User: The target is a DUF3558 family protein from Saccharopolyspora.

Target sequence: MRITAAAVTAAAAAAVFSSCASTFESPEPPGSLAGADPCTVLSGEELMVMFGVPTPGEPVRDATGSGCRFEHPEFQLAITKHEGRGLQYWQEHRADIGLFQEAQIGEHKVLKLIPEESIGQRVCNQSVVVGTGSINVQVAYAPEALEGTADAAAACQKAWEIAWPIEGKFS

Starting binder, an 85-residue minibinder: VSEEQRRRNAEINRAVNRELEEAFDRAIREGSPISPEAIERVRALLELNSSEFSEAQREVFDSIDWSKALDLYLRYFLARGLSRQ

Here is the predicted structure of the unmutated complex.
Amino acid sequence: MRITAAAVTAAAAAAVFSSCASTFESPEPPGSLAGADPCTVLSGEELMVMFGVPTPGEPVRDATGSGCRFEHPEFQLAITKHEGRGLQYWQEHRADIGLFQEAQIGEHKVLKLIPEESIGQRVCNQSVVVGTGSINVQVAYAPEALEGTADAAAACQKAWEIAWPIEGKFS
Amino acid sequence: VSEEQRRRNAEINRAVNRELEEAFDRAIREGSPISPEAIERVRALLELNSSEFSEAQREVFDSIDWSKALDLYLRYFLARGLSRQ
């Protein structure tokens, strides 16, 4: 209530405090996922040549983020954007991951990830680290599509091949 | 998909891969663009499965710029050869 005399002083203090908000420097991202759309990060041309069939994407929305699912006769492909799960996030959660390996494509680390619950399920993730986030490529082979030869290593290799042109989009 | 269709798709994919490797090898050796004839052969091979395309797949296929697609794939092919994954 007696802040009214301080209100005149507070108006001057408000001007002072507003300048303090301007002193933060933006983080320097090595790249940015903000404008990326998992359904269009790879063009129809890239998908067609990589997969041998026209491959429309289907947006996938859930509480955790934005992604895109692509259907292929032999495997499912999911590309998922995680703006808050960068290199530090994955390194800190390494103990909960059944297979974790770091590699590099160009200027980006790429993380080979198989969650513990997915070990033995013919699935692999290759996650391209971009800025403070990551864009993940998951390949999951259907058992009936690749009898006897589709394993986690094959899924890892396919996901790697797909991650390569994705990395190029953020250089 | 049926086992017969899976085998047919695999045969088509192998033929596409052979055409791509030959076209890429020639383009690299000669320092030239991929020929329109090679582009059409790849497109025609991929179209052999078109009777089973959904409407969405047909629309995507008909919209593809095949010269661009093969040029982009050639760049990808060269990068993979260097990475040795």

Every structure and every effect discussed here is calculated from models of the interface; none has been measured in an experiment. With the starting binder as the parent sequence, what happens with F61I/D65Y/Q85N?

Reply: Phe61 sits on the binder's helix 3 and packs against the target's Met48 and Pro54. Asp65, in the loop that follows, makes a hydrogen bond through its own backbone to the target's Glu45. Gln85, at the chain's end, only grazes the target's Trp160. Predicted binding is greatly reduced, so the parent sequence stays. The model no longer places the binder with confidence, which leaves no new contacts to read. Losing an aromatic ring at 61 may contribute, but three swaps came together and none can be blamed alone.

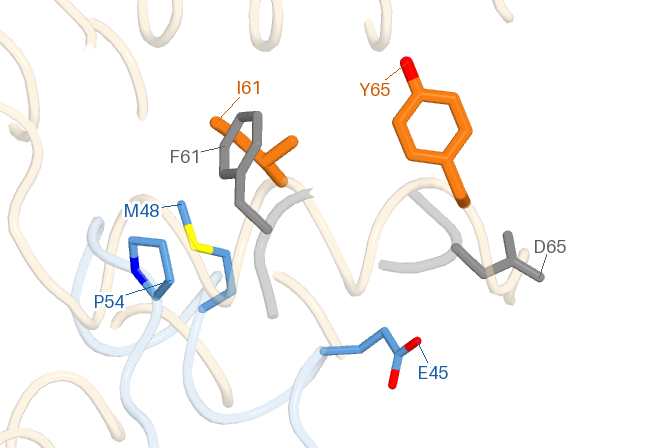
Close-up of F61I and D65Y laid onto the parent's pose, with the old side chains gray, the new ones orange, and the target's Glu45, Met48 and Pro54 blue. The close-ups each come from a single predicted structure, whose polar contacts are dashed; the text follows the consensus of the predictions, so the two can differ.

User: Next, W66M, near the start of helix 4. What does the tryptophan do there?

Reply: Trp66 lies against the target's Met48. With methionine in its place, the candidate underperforms in silico by a plain margin, and the parent sequence is kept. The modelled complex is too uncertain to show what Met66 would touch. A likely reason is size: methionine is also hydrophobic, but it lacks the broad, flat surface of an indole ring.

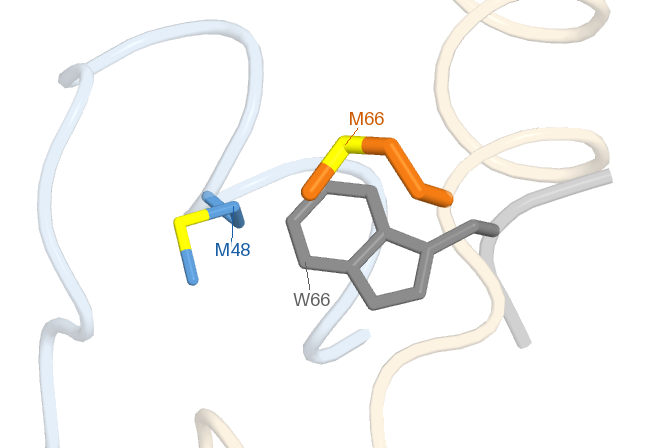
Close-up of W66M beside the target's Met48.

User: What about going the other way, to a larger side chain, with I64W?

Reply: Ile64 is in the loop between helices 3 and 4, packed against the target's Glu45 and Met48. The calculation strongly disfavors the swap, and isoleucine remains. No trustworthy placement emerges for Trp64. Tryptophan is much bulkier than isoleucine, so it may simply not fit in the space available at this loop.

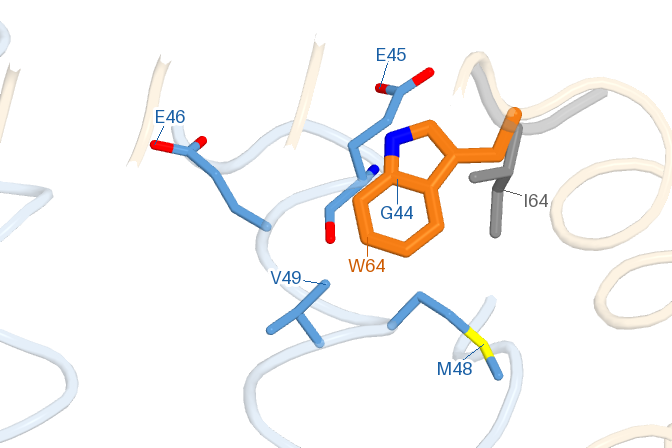
Close-up of I64W laid onto the parent's pose, with the target's Gly44, Glu45, Glu46, Met48 and Val49.

User: And F53E, in the loop before helix 3?

Reply: Phe53 packs on the target's Pro54, one nonpolar surface against another. The glutamate candidate is predicted to bind far more weakly, so Phe53 stays. Its pose cannot be relied on, and any new contacts are unknown. The probable problem is a charged side chain replacing a greasy ring beside a proline, which offers that charge no partner.

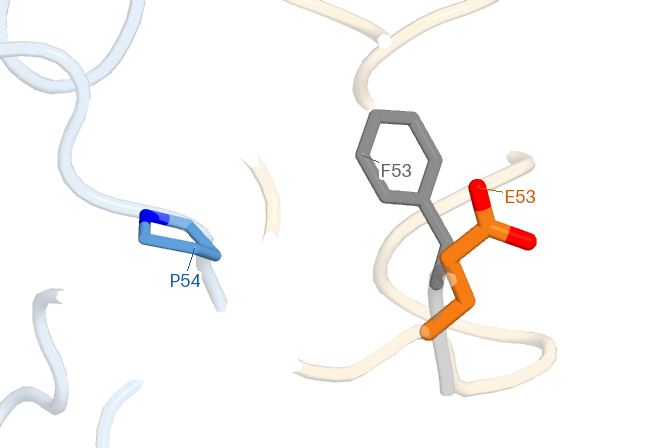
Close-up of F53E beside the target's Pro54.

User: Now a triple candidate, V60A/Y76P/S83A. Where do those residues sit?

Reply: Val60 is on helix 3, against the target's Pro54. Tyr76 is on helix 4, against Trp164 and Pro165 of the target. Ser83, near the end of helix 4, has no steady target contact. Together the swaps are predicted to weaken binding severely, and all three are dropped. The model loses its confident arrangement of the two chains. Proline tends to disrupt a helix, so Y76P is a natural suspect, though the calculation does not separate it from the other two.

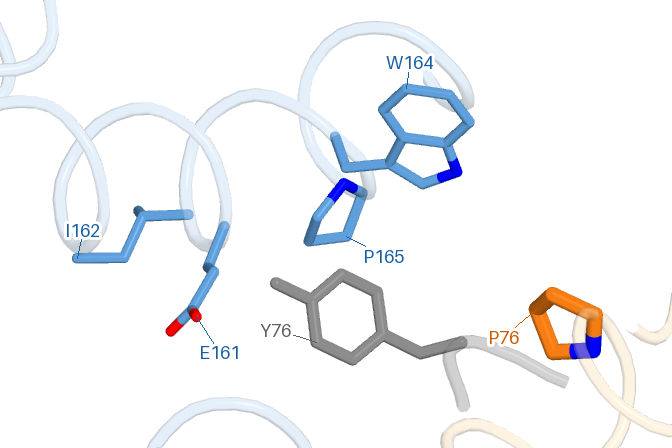
Close-up of Y76P laid onto the parent's pose, with the target's Glu161, Ile162, Trp164 and Pro165.

User: Back to position 61, this time with F61W.

Reply: The parent still has Phe61 there, touching the target's Met48 and Pro54. Tryptophan outperforms it in silico, and F61W is carried forward into a new parent sequence. Trp61 packs on the same two target residues while the binder as a whole settles into a somewhat different pose. The larger aromatic surface plausibly suits this nonpolar pair better, although the shift may matter too.

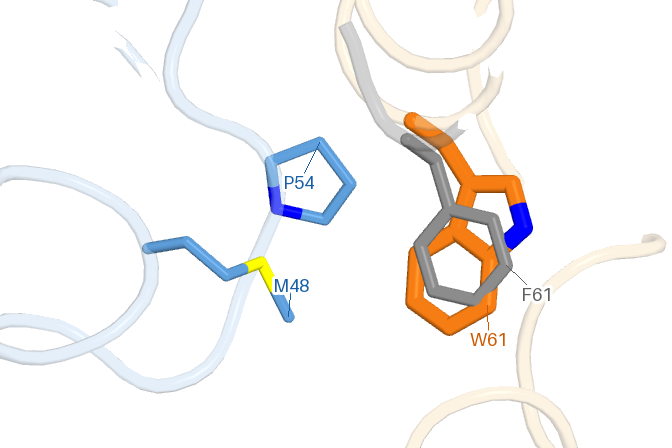
Close-up of F61W, with the old binder laid onto the new pose, beside the target's Met48 and Pro54.

User: With Trp61 in place, consider A10L/A69F/R80E.

Reply: Ala10, on helix 1, has no steady contact with the target. Ala69, on helix 4, packs on the target's Glu45. Arg80, farther along helix 4, formed a salt bridge with the target's Glu161 in the starting model but has no steady contact in the current one. Predicted binding is improved, and all three swaps are carried forward. Phe69 now packs on the target's Met48 and Val49, while Leu10 and Glu80 touch nothing steadily, and the pose shifts again. The new nonpolar contacts at 69 are a plausible source of the gain, but the trio was never split, so the credit stays shared.

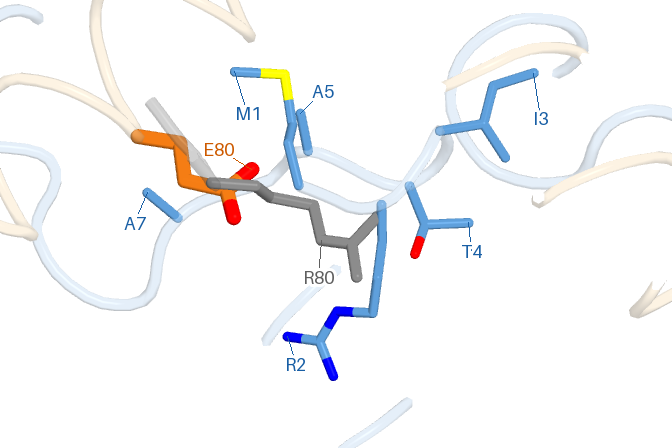
Close-up of R80E, with the target's Met1, Arg2, Ile3, Thr4, Ala5 and Ala7.

User: Does A79H, also on helix 4, change anything?

Reply: Ala79 has no steady target contact in the parent sequence. Swapping in histidine leaves predicted binding essentially unchanged, so alanine is retained. His79 does pack on the target's Trp164. That added contact brings no predicted benefit, and the contacts alone do not say what offsets it.

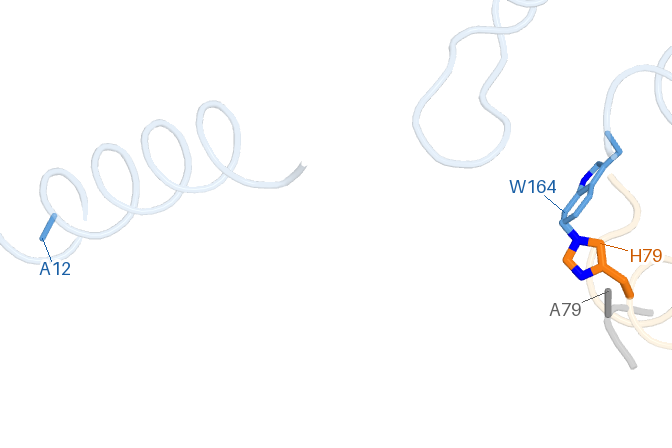
Close-up of A79H, with the target's Ala12 and Trp164.

User: Position 61 again: W61Y keeps an aromatic ring. How does it fare?

Reply: Trp61 reaches both Met48 and Pro54 on the target. The tyrosine candidate is predicted to bind more weakly, a plain loss rather than a drastic one, and Trp61 stays. Tyr61 still packs on Pro54 but no longer on Met48. Elsewhere, the binder's Leu46 loses its packing on the target's Gly52, and its Tyr76 loses a hydrogen bond to Glu46. Tyrosine's smaller ring system probably covers less of the nonpolar surface.

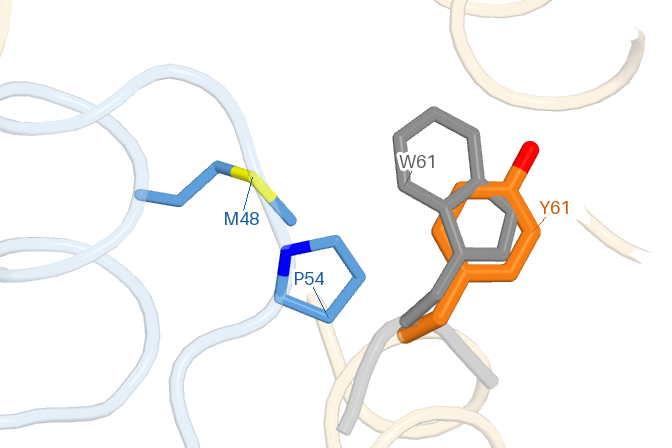
Close-up of W61Y, with the target's Met48 and Pro54.

User: At the very start of the chain, what does V1L do?

Reply: Val1 packs on the target's Pro73. With leucine, predicted binding holds level, and the parent sequence is kept. Leu1 makes the same contact. That fits the chemistry, since valine and leucine are both nonpolar and differ little in size.

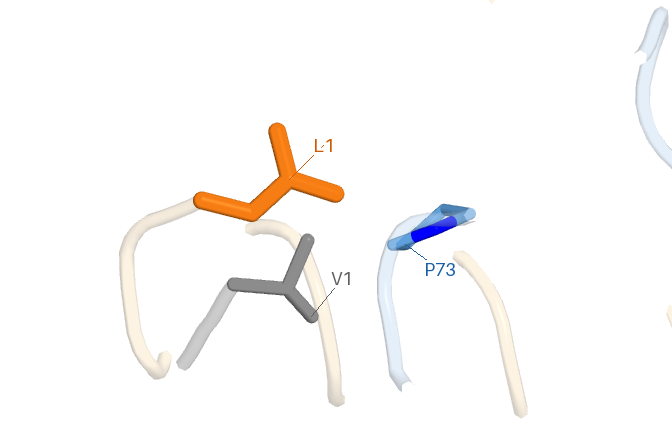
Close-up of V1L beside the target's Pro73.

User: Then V60Y, on helix 3. Val60 appeared earlier, in the triple candidate.

Reply: In the current pose, Val60 packs on the target's Pro54 and Pro56. This swap, tested alone, is heavily disfavored by the calculation, so valine remains. The modelled interface becomes too uncertain for Tyr60's contacts to be read. Tyrosine is far larger than valine and probably crowds the space beside the two prolines.

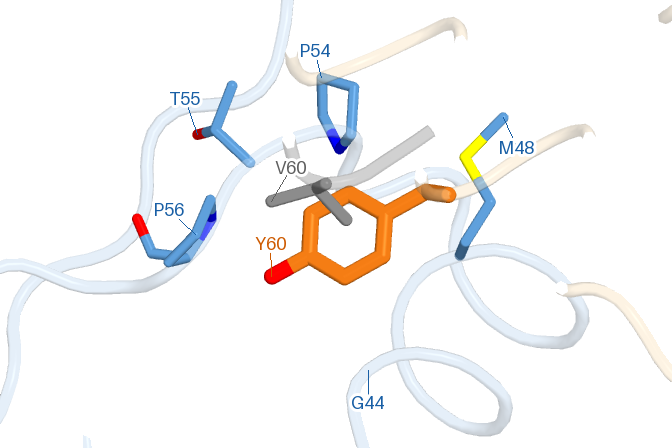
Close-up of V60Y, with the target's Gly44, Met48, Pro54, Thr55 and Pro56.

User: Another combination: E21D/D65K/E80A.

Reply: Glu21 on helix 1 and Glu80 on helix 4 have no steady target contacts. Asp65 gives the backbone hydrogen bond to the target's Glu45. The candidate comes out roughly even with the parent sequence, and none of the three swaps is adopted. Lys65 keeps that hydrogen bond, as might be expected when the backbone makes it rather than the side chain. Asp21 and Ala80 remain without steady contacts, though the pose moves. Small effects could be cancelling one another, so this is not proof that each swap is neutral.

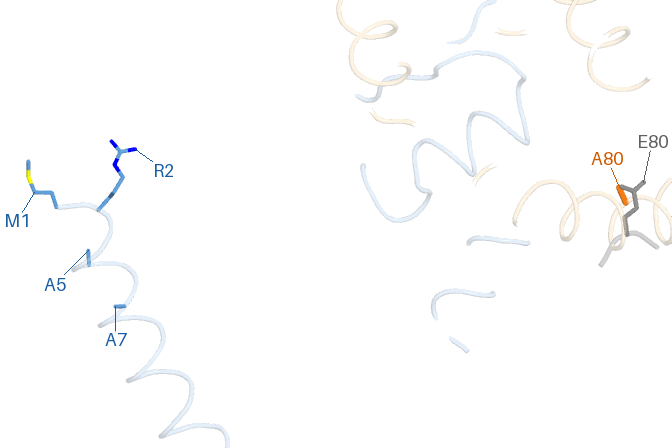
Close-up of E80A, with the target's Met1, Arg2, Ala5 and Ala7.

User: What about N13I on helix 1?

Reply: Asn13 makes only slight contact with the target's Phe51 and Gly52. Isoleucine reduces predicted binding, and the asparagine is kept. Ile13 has no steady target contact, and the pose shifts. Isoleucine cannot replace asparagine's polar side chain, which may matter here, but such a light contact does not fully account for the loss.

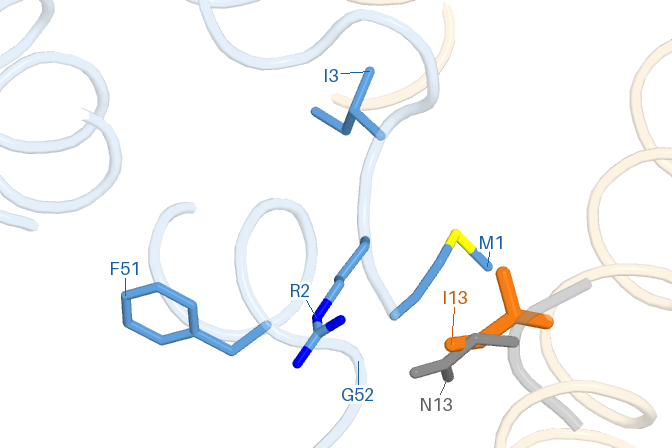
Close-up of N13I, with the target's Met1, Arg2, Ile3, Phe51 and Gly52.

User: And Q57F, on helix 3?

Reply: Gln57 does two jobs: its side chain hydrogen-bonds to the backbone of the target's Pro54, and it also packs on Pro54 and Pro56. The phenylalanine candidate falls far behind in the calculation, so Gln57 stays. No confident placement is available for Phe57. Phenylalanine could in principle pack on prolines, but its side chain cannot form the hydrogen bond, which is the likeliest cost.

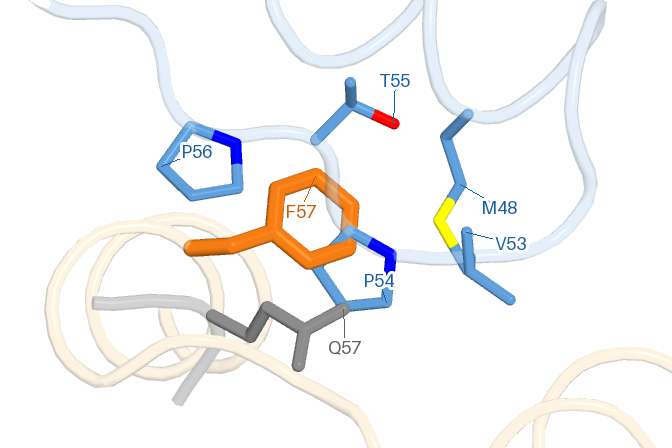
Close-up of Q57F laid onto the parent's pose, with the target's Met48, Val53, Pro54, Thr55 and Pro56.

User: Now L46F, on helix 2.

Reply: Leu46 packs on the target's Met48 and Gly52. Phenylalanine is favored by the calculation, and L46F joins the parent sequence. Phe46 touches the same two residues, while the binder's Ile64 gives up its packing on Glu45. The larger aromatic side chain may cover Met48 and Gly52 more fully, enough to outweigh that loss.

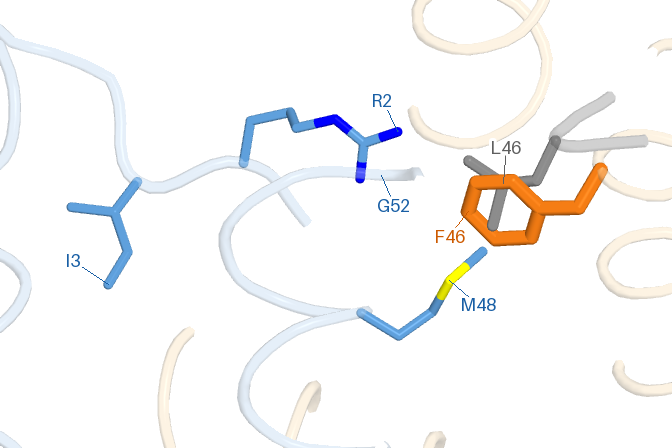
Close-up of L46F, with the target's Arg2, Ile3, Met48 and Gly52.

User: N17A is on helix 1. Is there much contact to lose?

Reply: Very little: Asn17 just brushes the target's Met1 and Arg2. The alanine candidate is predicted to bind more tightly, and N17A is carried forward. Ala17 has no steady target contact, and the pose shifts. Contacts at this position therefore do not explain the gain. Removing a polar side chain that had no firm partner may help, but that is a tentative reading.

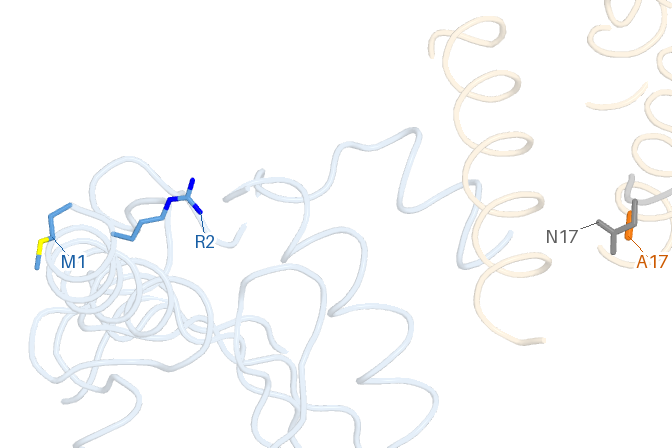
Close-up of N17A, with the target's Met1 and Arg2.

User: Finally, E80R puts arginine back at position 80. Does it help now?

Reply: Glu80 merely skims the target's Trp164. Reverting to arginine makes no appreciable difference to predicted binding, so the parent sequence keeps Glu80. Arg80 does pack on the target's Glu161 and form a salt bridge with it, as opposite charges can, and the binder's Arg6 gains packing on Leu146. One possibility is that the salt bridge's benefit is largely spent on pulling both charged groups away from water.

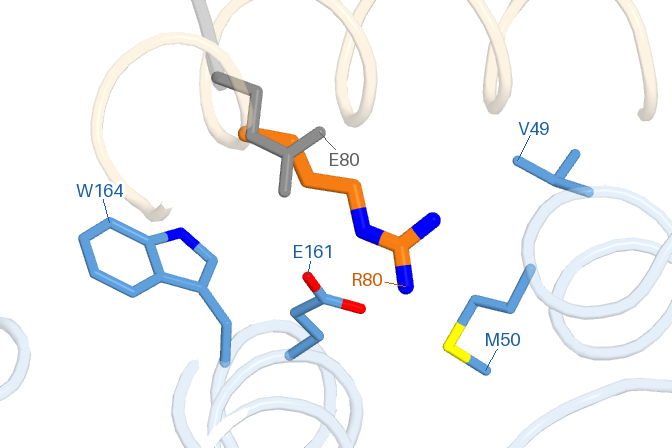
Close-up of E80R, with the target's Val49, Met50, Glu161 and Trp164.

User: Which sequence is best overall, and what does this target want from a binder?

Reply: The best is the parent sequence as it stood before E80R, carrying L10, A17, F46, W61, F69 and E80. It is predicted to bind far more tightly than the starting binder, and its modelled interface is confident.

Final binder: VSEEQRRRNLEINRAVARELEEAFDRAIREGSPISPEAIERVRALFELNSSEFSEAQREVWDSIDWSKFLDLYLRYFLAEGLSRQ

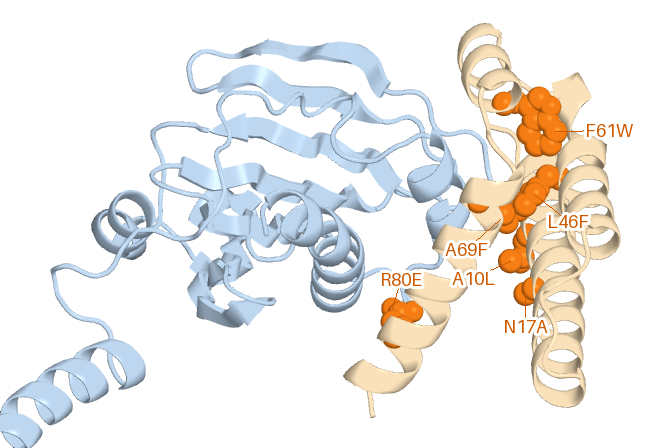
The whole final complex, with the target pale blue, the binder pale orange, and the side chains that differ from the starting binder shown as orange spheres.

The predictions favor covering the target's nonpolar patch, Met48, Val49, Pro54 and Pro56, with well-fitted hydrophobic side chains. Position 61 carries much of this: tryptophan is preferred over phenylalanine, and tyrosine falls short of tryptophan. Phenylalanine is favored at 46, and tryptophan over methionine at 66. Phe69 adds contacts with Met48 and Val49, but its benefit was only seen alongside two other swaps.

Bigger is not always better. Position 64 favors isoleucine over tryptophan, and position 60 favors valine over tyrosine. Position 53 calls for a nonpolar ring, not a negative charge.

Some polar groups also earn their place. Gln57 should keep its side-chain hydrogen bond to the backbone of Pro54. Asn13 is worth keeping too; in the final model its side chain hydrogen-bonds to the backbone of Gly52. At 65 the backbone makes the contact, so lysine appears tolerated, though it was tried only in combination.

The target's acidic residues offer partners for positive charge: in the final model, Lys68 pairs with Glu45 and Arg84 with Glu161. Neither was varied, so their importance is untested. Position 80 shows that an extra salt bridge need not improve predicted binding, just as His79 shows that an extra contact need not. Best avoided are oversized side chains in tight spots, charge against the prolines and, more tentatively, proline within helix 4.